Design review of an antibody Fv against a single-stranded DNA-binding protein

The starting design was an antibody Fv modelled against a single-stranded DNA-binding protein from leotiomyceta, where it sat across a helix and a neighbouring strand. All structures and binding outcomes here came from a prediction model, and none was measured in an assay.

Target sequence: MTTMMRPMFRRAFSTTPRPNLARMQVIGRLGAEPELVATSTGKELVRYVVASSYGPSDDRKTSWFRVASFAEGGARDFLLSLQKGTLIHLDADARMSSYDDAEGQKKSNLSLVQRSIEILARPKGASAESEDAVPEKAGASA

Starting design: VH: QVQLVQSGAEVKKPGASVKVSCKAFGYTFTKYFIHWVRQAPGQGLEWVGWIYPKNGIANYAQKFQGRVTMTRDTSISTAYMELSRLRSDDTAVYYCARPIRGSFYLGIWGQGTMVTVSS VL: DIQMTQSPSSVSASVGDRVTIACRASESIDNYLNWYQQRPGKAPQLLIYAASNLASGVPSRFSGSGSGTDFTLTINSLQPEDFATYYCQQYYSDPWTFGGGTKLEIK

Folding the sequences together gives this model.
């Protein structure tokens, strides 16, 4: 007799089903210091760009990924402390949108929304401005 | 070396406004958030909000939304907190505080500014 | 908002005693918790950050532990200068919130 127990389905407190999944992981270096910005509705977020290189040593190519983070509190402040060239691991939700350019051709835009970030290495020559060193890893992701 | 120096004590009547200053020394003022925290006599600590001096973006606790304005003047490395429509329960010591570099632990505190609201 | 609950609200103890102060968050804050010491008439001073790390210059008789929702501050071998009020504070999300404080008094 073979009985398959169906996993308990979690429905409590959810009024919307989870959408399909589009996730991306990127290891790369920050292209600039992250920026605190406000949207048109006044919501704050942190924007940054991750450069990820690939290919053989004699033909390196770089992908540039624009990322938005809605982290609050300590995690937001940690992002804003990061310097250009910091090596990171990013786990993000990936979104593609399309638009028509000025010539009417279809173009695609990839947007990443941060789920988590981990520091792998600081840039060479990073300097301190105060007595305390910058932590290489913030607390666990939210 | 690194320090925050606040303006002197203030006595105000109900309905008035107060503007407290916080001057920064010994570090790059635009690189760090400035937080404002108050403490009523005999009471605990209460977070008022923060300002990011680089671009002036500020965030306020809901309790103070509409009555508090945080600003800064980067040319003199000074942050300001203005609280309007004062009530007697706004009587408190108001502190400015800064996180330790690259972190979010309020390790540098101003000396505090007593604001007394009475008739 | 994340509520922070400290206990006890006050404690009376003697020099040399071991004191434990508890702090509970209304939801998980991971290890995003600070402890502050405030002596009478002075600004608060950072004591412990990220739940368990001593700030610069803090004596080793202080220690912090916990994660998630339950945290403790322990003072081993209480000294005269330790009579102060202690606050926990979460920095996991805005608004940042403090516990109600624990006043430590000499017996």
């Amino acid at each position: 007799m073979t009985t398959m127990m169906r996993p308990m389905f979690r429905r409590a407190f959810s009024t919307t089903p989870r959408p399909n999944l589009a996730r991306m992981q990127v290891i790369g270096r920050l292209g600039a210091e992250p920026e605190l910005v406000a949207t048109s509705t006044g919501k704050e977020l942190v924007r940054y760009v991750v450069a990820s290189s690939y290919g053989p040593s004699d033909d390196r190519k770089t992908s540039w990924f624009r990322v938005a983070s809605f982290a609050e509190g300590g995690a937001r402040d940690f992002l804003l402390s990061l310097q250009k060239g910091t090596l990171i691991h990013l786990d993000a939700d990936a979104r593609m949108s399309s638009y028509d350019d000025a010539e009417g051709q279809k173009k695609s835009n990839l947007s990443l929304v941060q789920r988590s970030i981990e520091i792998l290495a600081r840039p060479k020559g990073a300097s301190a401005e105060s007595e305390d060193a910058v932590p290489e890893k913030a607390g666990a992701s939210a | 070396q690194v320090q925050l120096v606040q303006s002197g004590a203030e006595v105000k009547k109900p309905g008035a406004s107060v503007k407290v200053s916080c001057k920064a020394f010994g570090y790059t003022f635009t690189k760090y958030f400035i937080h404002w925290v108050r403490q009523a006599p005999g009471q605990g600590l209460e977070w008022v909000g923060w300002i990011y001096p680089k671009n002036g973006i500020a965030n306020y606790a809901q309790k103070f939304q509409g009555r508090v304005t945080m600003t800064r003047d980067t040319s003199i490395s000074t942050a300001y907190m203005e609280l309007s429509r004062l009530r007697s329960d706004d009587t408190a010591v108001y502190y400015c505080a800064r996180p330790i570099r690259g972190s979010f632990y309020l390790g540098i505190w101003g000396q505090g500014t007593m604001v007394t609201v009475s008739s | 908002d994340i509520q922070m609950t400290q206990s006890p609200s006050s404690v009376s103890a003697s020099v040399g005693d071991r004191v434990t102060i508890a702090c509970r968050a209304s939801e998980s804050i991971d290890n995003y918790l600070n402890w502050y010491q405030q002596r009478p008439g002075k600004a608060p001073q950072l004591l412990i950050y990220a739940a368990s790390n001593l700030a610069s210059g803090v004596p080793s008789r202080f220690s912090g532990s916990g994660s998630g929702t339950d945290f403790t501050l322990t003072i081993n071998s209480l000294q005269p200068e330790d009579f102060a009020t202690y606050y926990c504070q979460q920095y996991y999300s805005d608004p940042w919130t403090f516990g109600g404080g624990t006043k430590l008094e000499i017996k």

Binder residues carry H: for the heavy chain or L: for the light chain, and target residues have no prefix. Numbering is sequential along each chain and follows no antibody scheme.

H:W50, H:Y52 and H:I57 gathered around L36 on the target strand, and H:N55 hydrogen-bonded to its backbone. On the helix, H:F33 lay against R76, D77 and L80, and H:F104 against G74, D77 and F78. L:Y32 and L:Y91 flanked G74, while L:D94 formed a salt bridge with R76. H:I100 and H:R101 reached toward the target's C-terminal stretch.

Round 1 changed Y to N at position L:32 and scored far below the starting design. The tyrosine had rested against G74 and hydrogen-bonded to the backbone of G139, whereas the asparagine variant could not be placed reliably. Glycine leaves the backbone exposed to a flat ring, and a small amide probably could not cover it as well.

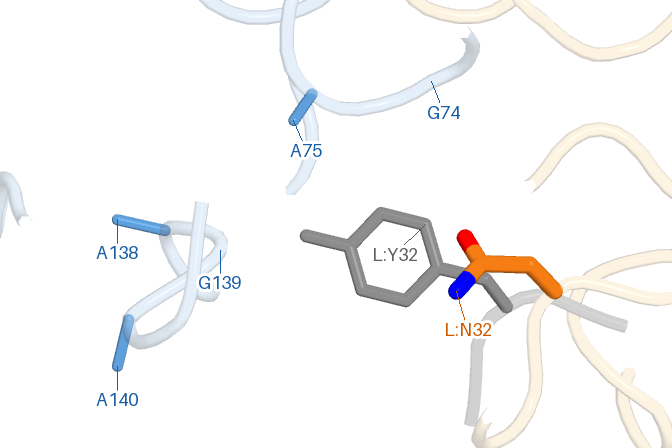
Y to N at position L:32 near G74 and G139, with the old side chain gray, the new one orange and target residues blue. Each close-up shows one of several predicted models, with close polar atoms joined by dashes; the text goes by what most predictions agree on, which may be fewer bonds.

Round 2 combined I to R at position H:100, R to Y at position H:101 and S to Q at position L:93, and was strongly disfavored by the calculation. The original residues had touched D132, S130 and E72, respectively. No dependable pose emerged, so the loss could not be traced to any one change.

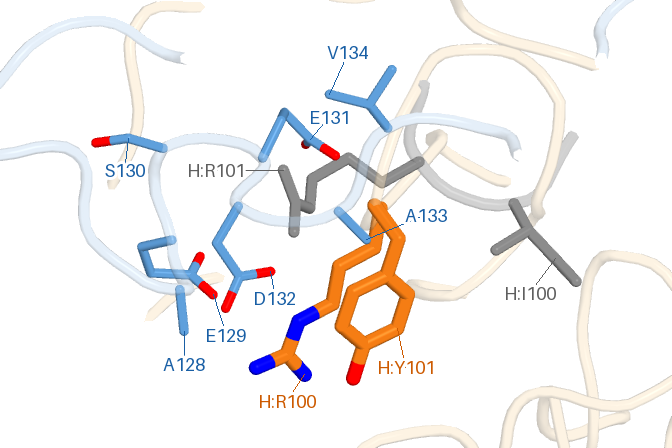
I to R at position H:100 and R to Y at position H:101, near S130 and D132.

Round 3 paired K to S at position H:31 with Y to R at position L:91, and was predicted to be deleterious. H:K31 had made no stable contact, but L:Y91 had lain against G74 and shared a backbone-to-backbone hydrogen bond with it. Losing that ring seemed the likelier cause, although the changes were not separated and the new pose was uncertain.

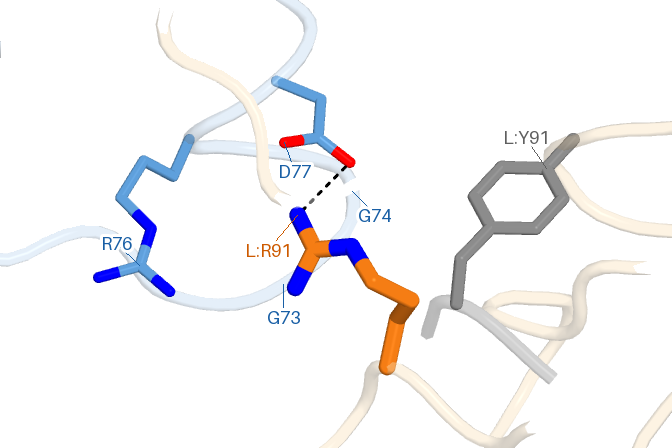
Y to R at position L:91, with G73, G74, R76 and D77.

Round 4 introduced R to W at position H:101, D to E at position L:30 and W to Y at position L:96. The modelled interface deteriorated sharply. H:R101 had contacted S130, while L:D30 had only grazed A140, and L:W96 had brushed G73 and D77. With no trustworthy pose for the variant, these modest contacts did not explain so large a loss.

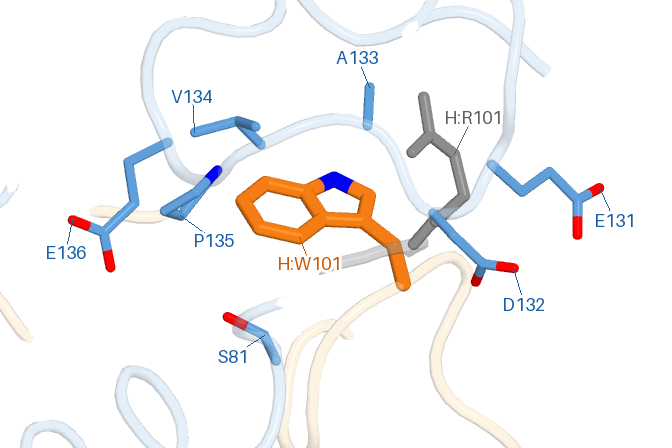
R to W at position H:101, with S81 and the stretch from E131 to E136.

Round 5 changed F to R at position H:33, I to V at position H:57 and W to L at position L:96, and scored far below the working design. H:F33 had covered R76, D77 and L80, H:I57 had lain along L36, V37 and A38, and L:W96 had been marginal. The variant had no reliable placement. A positive charge beside R76 could have been responsible, as could the loss of hydrophobic bulk.

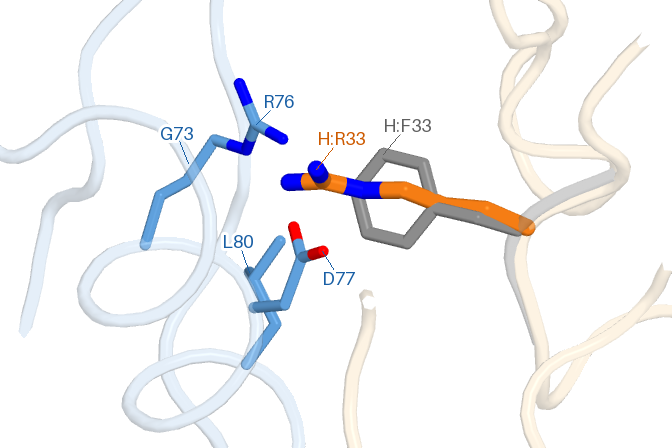
F to R at position H:33, laid onto the earlier pose beside R76, D77 and L80.

Round 6 made N to H at position L:31 and Y to E at position L:92, a pair predicted to be strongly deleterious. L:N31 had had no consistent partner, and L:Y92 had only skimmed E72, G73 and A142. Glutamate might have repelled E72, but the variant's pose was too uncertain to show this.

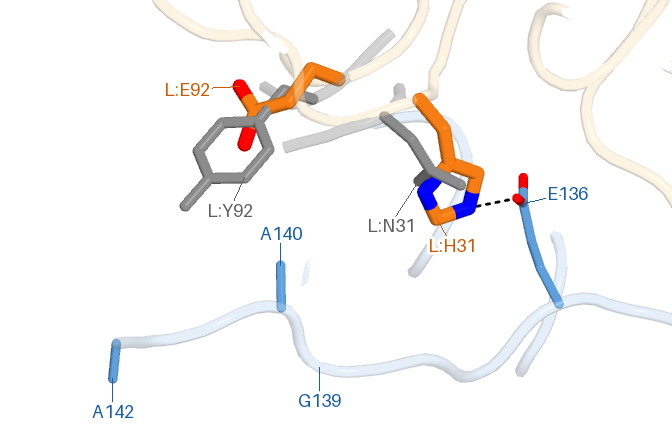
N to H at position L:31 and Y to E at position L:92, with E136, G139, A140 and A142.

Round 7 changed N to L at position L:31 alone, and the calculation disfavored it. The asparagine had made no lasting contact and the leucine variant had no clear pose, so contacts offered no explanation. The starting sequence remained the working design.

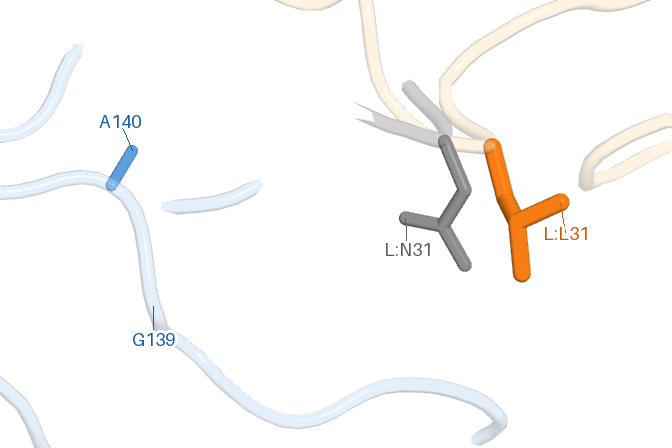
N to L at position L:31, near G139 and A140.

Round 8 changed Y to W at position H:52, and the modelled interface improved. Tyrosine had touched only L36, whereas tryptophan reached both L36 and L80. The larger ring presumably buried more hydrophobic surface by spanning the leucines of strand and helix. Although H:F104 lost its contact with D77, the change was carried into the working design.

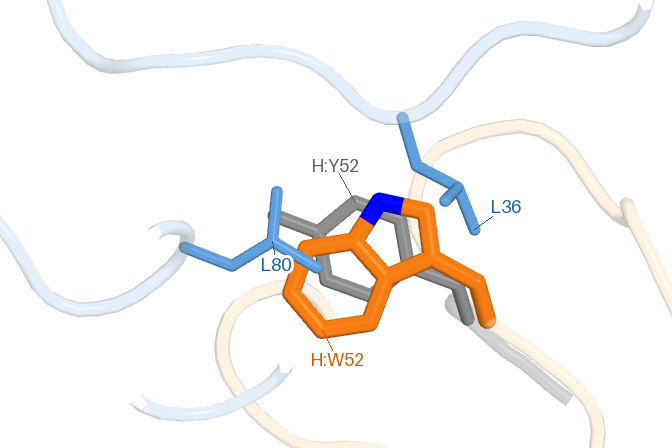
Y to W at position H:52, with L36 and L80.

Round 9 changed D to R at position L:94 and was heavily disfavored. The aspartate had formed a salt bridge with R76 and a backbone hydrogen bond with E72, despite lying near that residue's negative charge. The arginine variant could not be placed with confidence. Reversing the charge probably turned attraction to R76 into repulsion, outweighing any relief near E72.

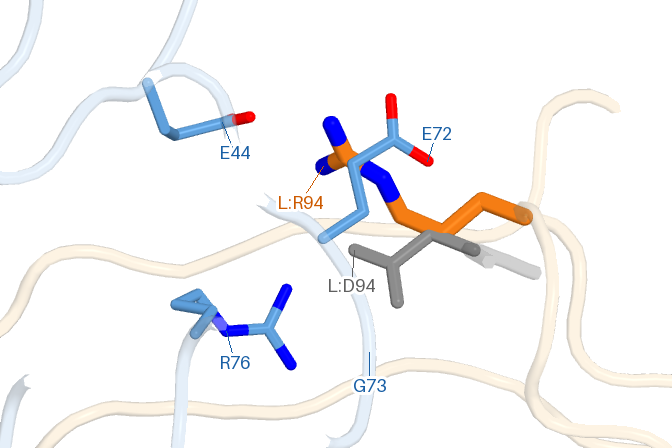
D to R at position L:94, laid onto the earlier pose near E44, E72 and R76.

Round 10 brought together F to M at position H:104, Y to I at position L:32 and S to Y at position L:93. It scored far below the working design. H:F104 had lain against G74 and F78, L:Y32 had bonded to the G139 backbone, and L:S93 had touched E72. No credible pose remained. Removing L:Y32 may have been enough, given round 1, but the other changes could have contributed.

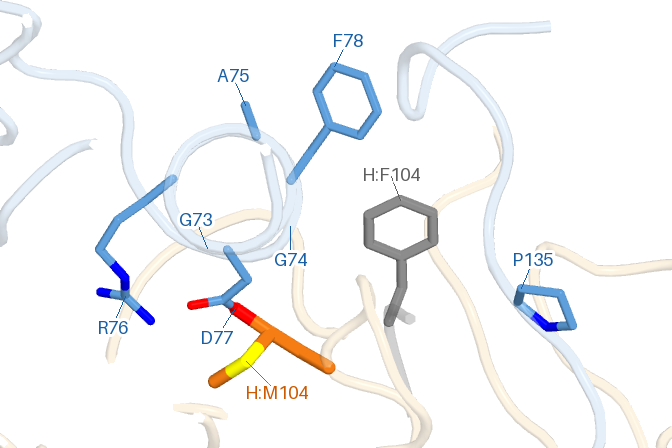
F to M at position H:104, beside G74, D77 and F78.

Round 11 changed I to T at position H:100 and W to Y at position L:96, and was predicted to be beneficial. The pose shifted, with threonine touching D132 as isoleucine had. Tyrosine kept the tryptophan's contact with G73 and added a hydrogen bond to D77. That bond may have helped, but neither change was tested alone, and the same tyrosine had been part of the poor combination in round 4. Both changes entered the working design.

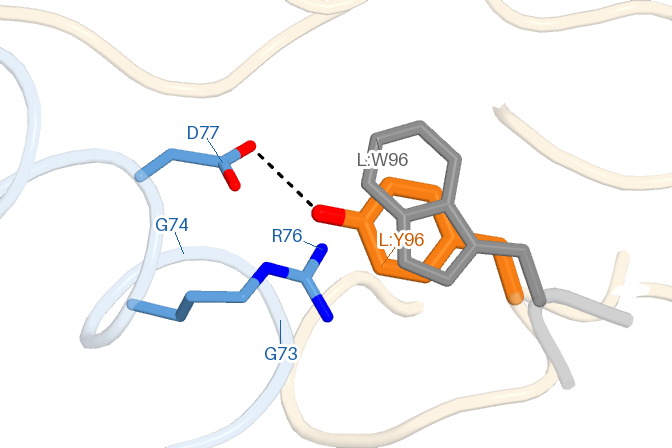
W to Y at position L:96, near G73 and D77.

Round 12 combined R to A at position H:98, F to R at position H:104 and Y to F at position L:92, and scored above the working design. The pose moved again. H:R104 lay against G74 and F78, where phenylalanine had by then reached only G74, perhaps because a long, flexible side chain followed the helix better. L:F92 grazed E72 and G73 as tyrosine had. Alanine gave up the salt bridge between H:R98 and D132, and L:Y96 lost its bond to D77, so neither interaction appeared essential. All three changes were kept, with their separate effects unresolved.

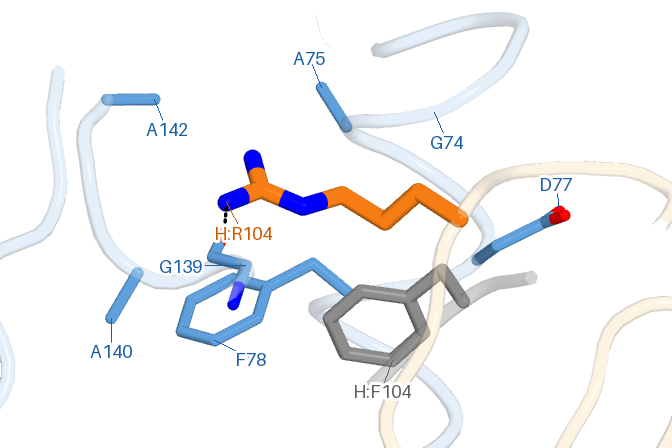
F to R at position H:104, with G74, D77 and F78.

Round 13 changed W to Y at position H:52, and the modelled interface deteriorated severely. Tryptophan had spanned L36 and L80, and restoring tyrosine left no dependable pose. This isolated reversal agreed with round 8 and suggested that reaching both leucines still mattered after the pose had shifted.

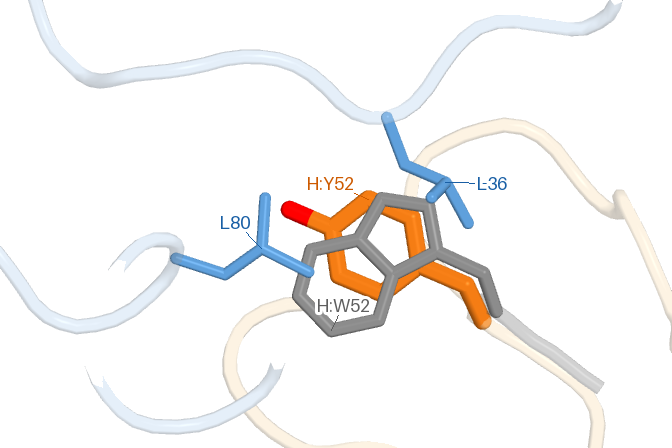
W to Y at position H:52, laid onto the earlier pose beside L36 and L80.

Round 14 made F to I at position H:33, R to M at position H:104 and D to R at position L:94, and the calculation strongly disfavored the set. H:F33 had contacted L36, R76, D77 and L80, H:R104 had covered G74 and F78, and L:D94 had paired with R76. The variant's placement was unreliable. The charge reversal had been damaging alone in round 9, so little could be inferred about the other two changes.

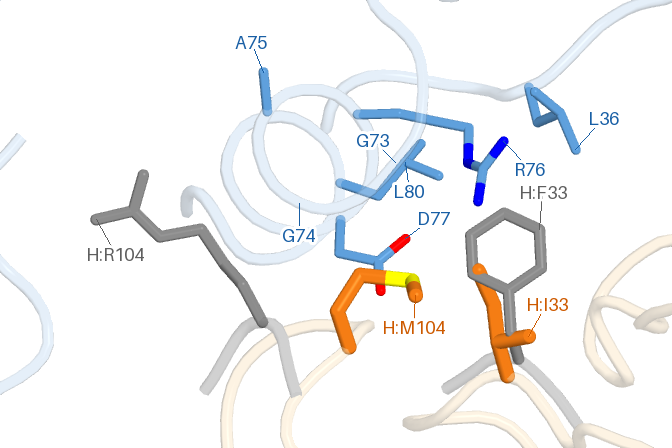
F to I at position H:33 and R to M at position H:104, laid onto the earlier pose near L36, G74, R76 and L80.

The working design from round 12 was the best overall, scoring far above the start with a confidently predicted interface. It carried H:W52, H:A98, H:T100, H:R104, L:F92 and L:Y96.

Final design: VH: QVQLVQSGAEVKKPGASVKVSCKAFGYTFTKYFIHWVRQAPGQGLEWVGWIWPKNGIANYAQKFQGRVTMTRDTSISTAYMELSRLRSDDTAVYYCAAPTRGSRYLGIWGQGTMVTVSS VL: DIQMTQSPSSVSASVGDRVTIACRASESIDNYLNWYQQRPGKAPQLLIYAASNLASGVPSRFSGSGSGTDFTLTINSLQPEDFATYYCQQYFSDPYTFGGGTKLEIK

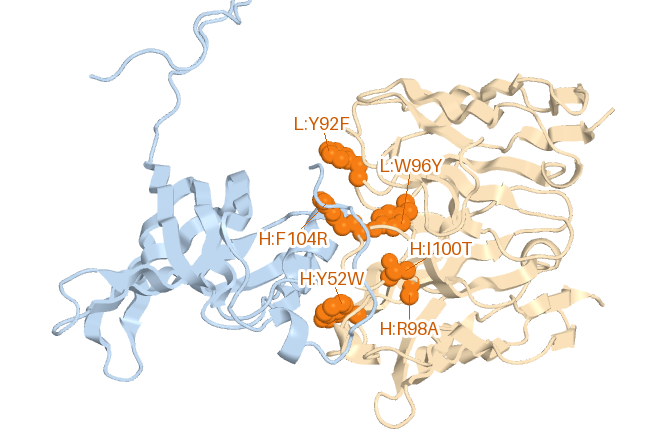
The whole final complex, with the target pale blue, the binder pale orange and side chains that differ from the start as orange spheres.

The predictions favored a binder that covered L36 and L80 with large hydrophobic side chains. Tryptophan at H:52 had the clearest support, within a patch completed by H:F33, H:W50 and H:I57. They also favored aspartate at L:94 opposite R76 and tyrosine at L:32 beside G74. Support for tyrosines at L:91 and L:96, and for arginine at H:104 along G74 and F78, came only from combined changes. Polar contacts rounded out the final model, linking H:N55 to the L36 backbone, H:N59 to E44 and H:R101 to D132.

The calculation disfavored the smaller tyrosine ring at H:52, arginine at L:94, asparagine at L:32 and, for no evident reason, leucine at L:31. Every combination that replaced H:F33, H:R101 or L:Y91 also scored lower, which argued for keeping those residues until they had been tested singly.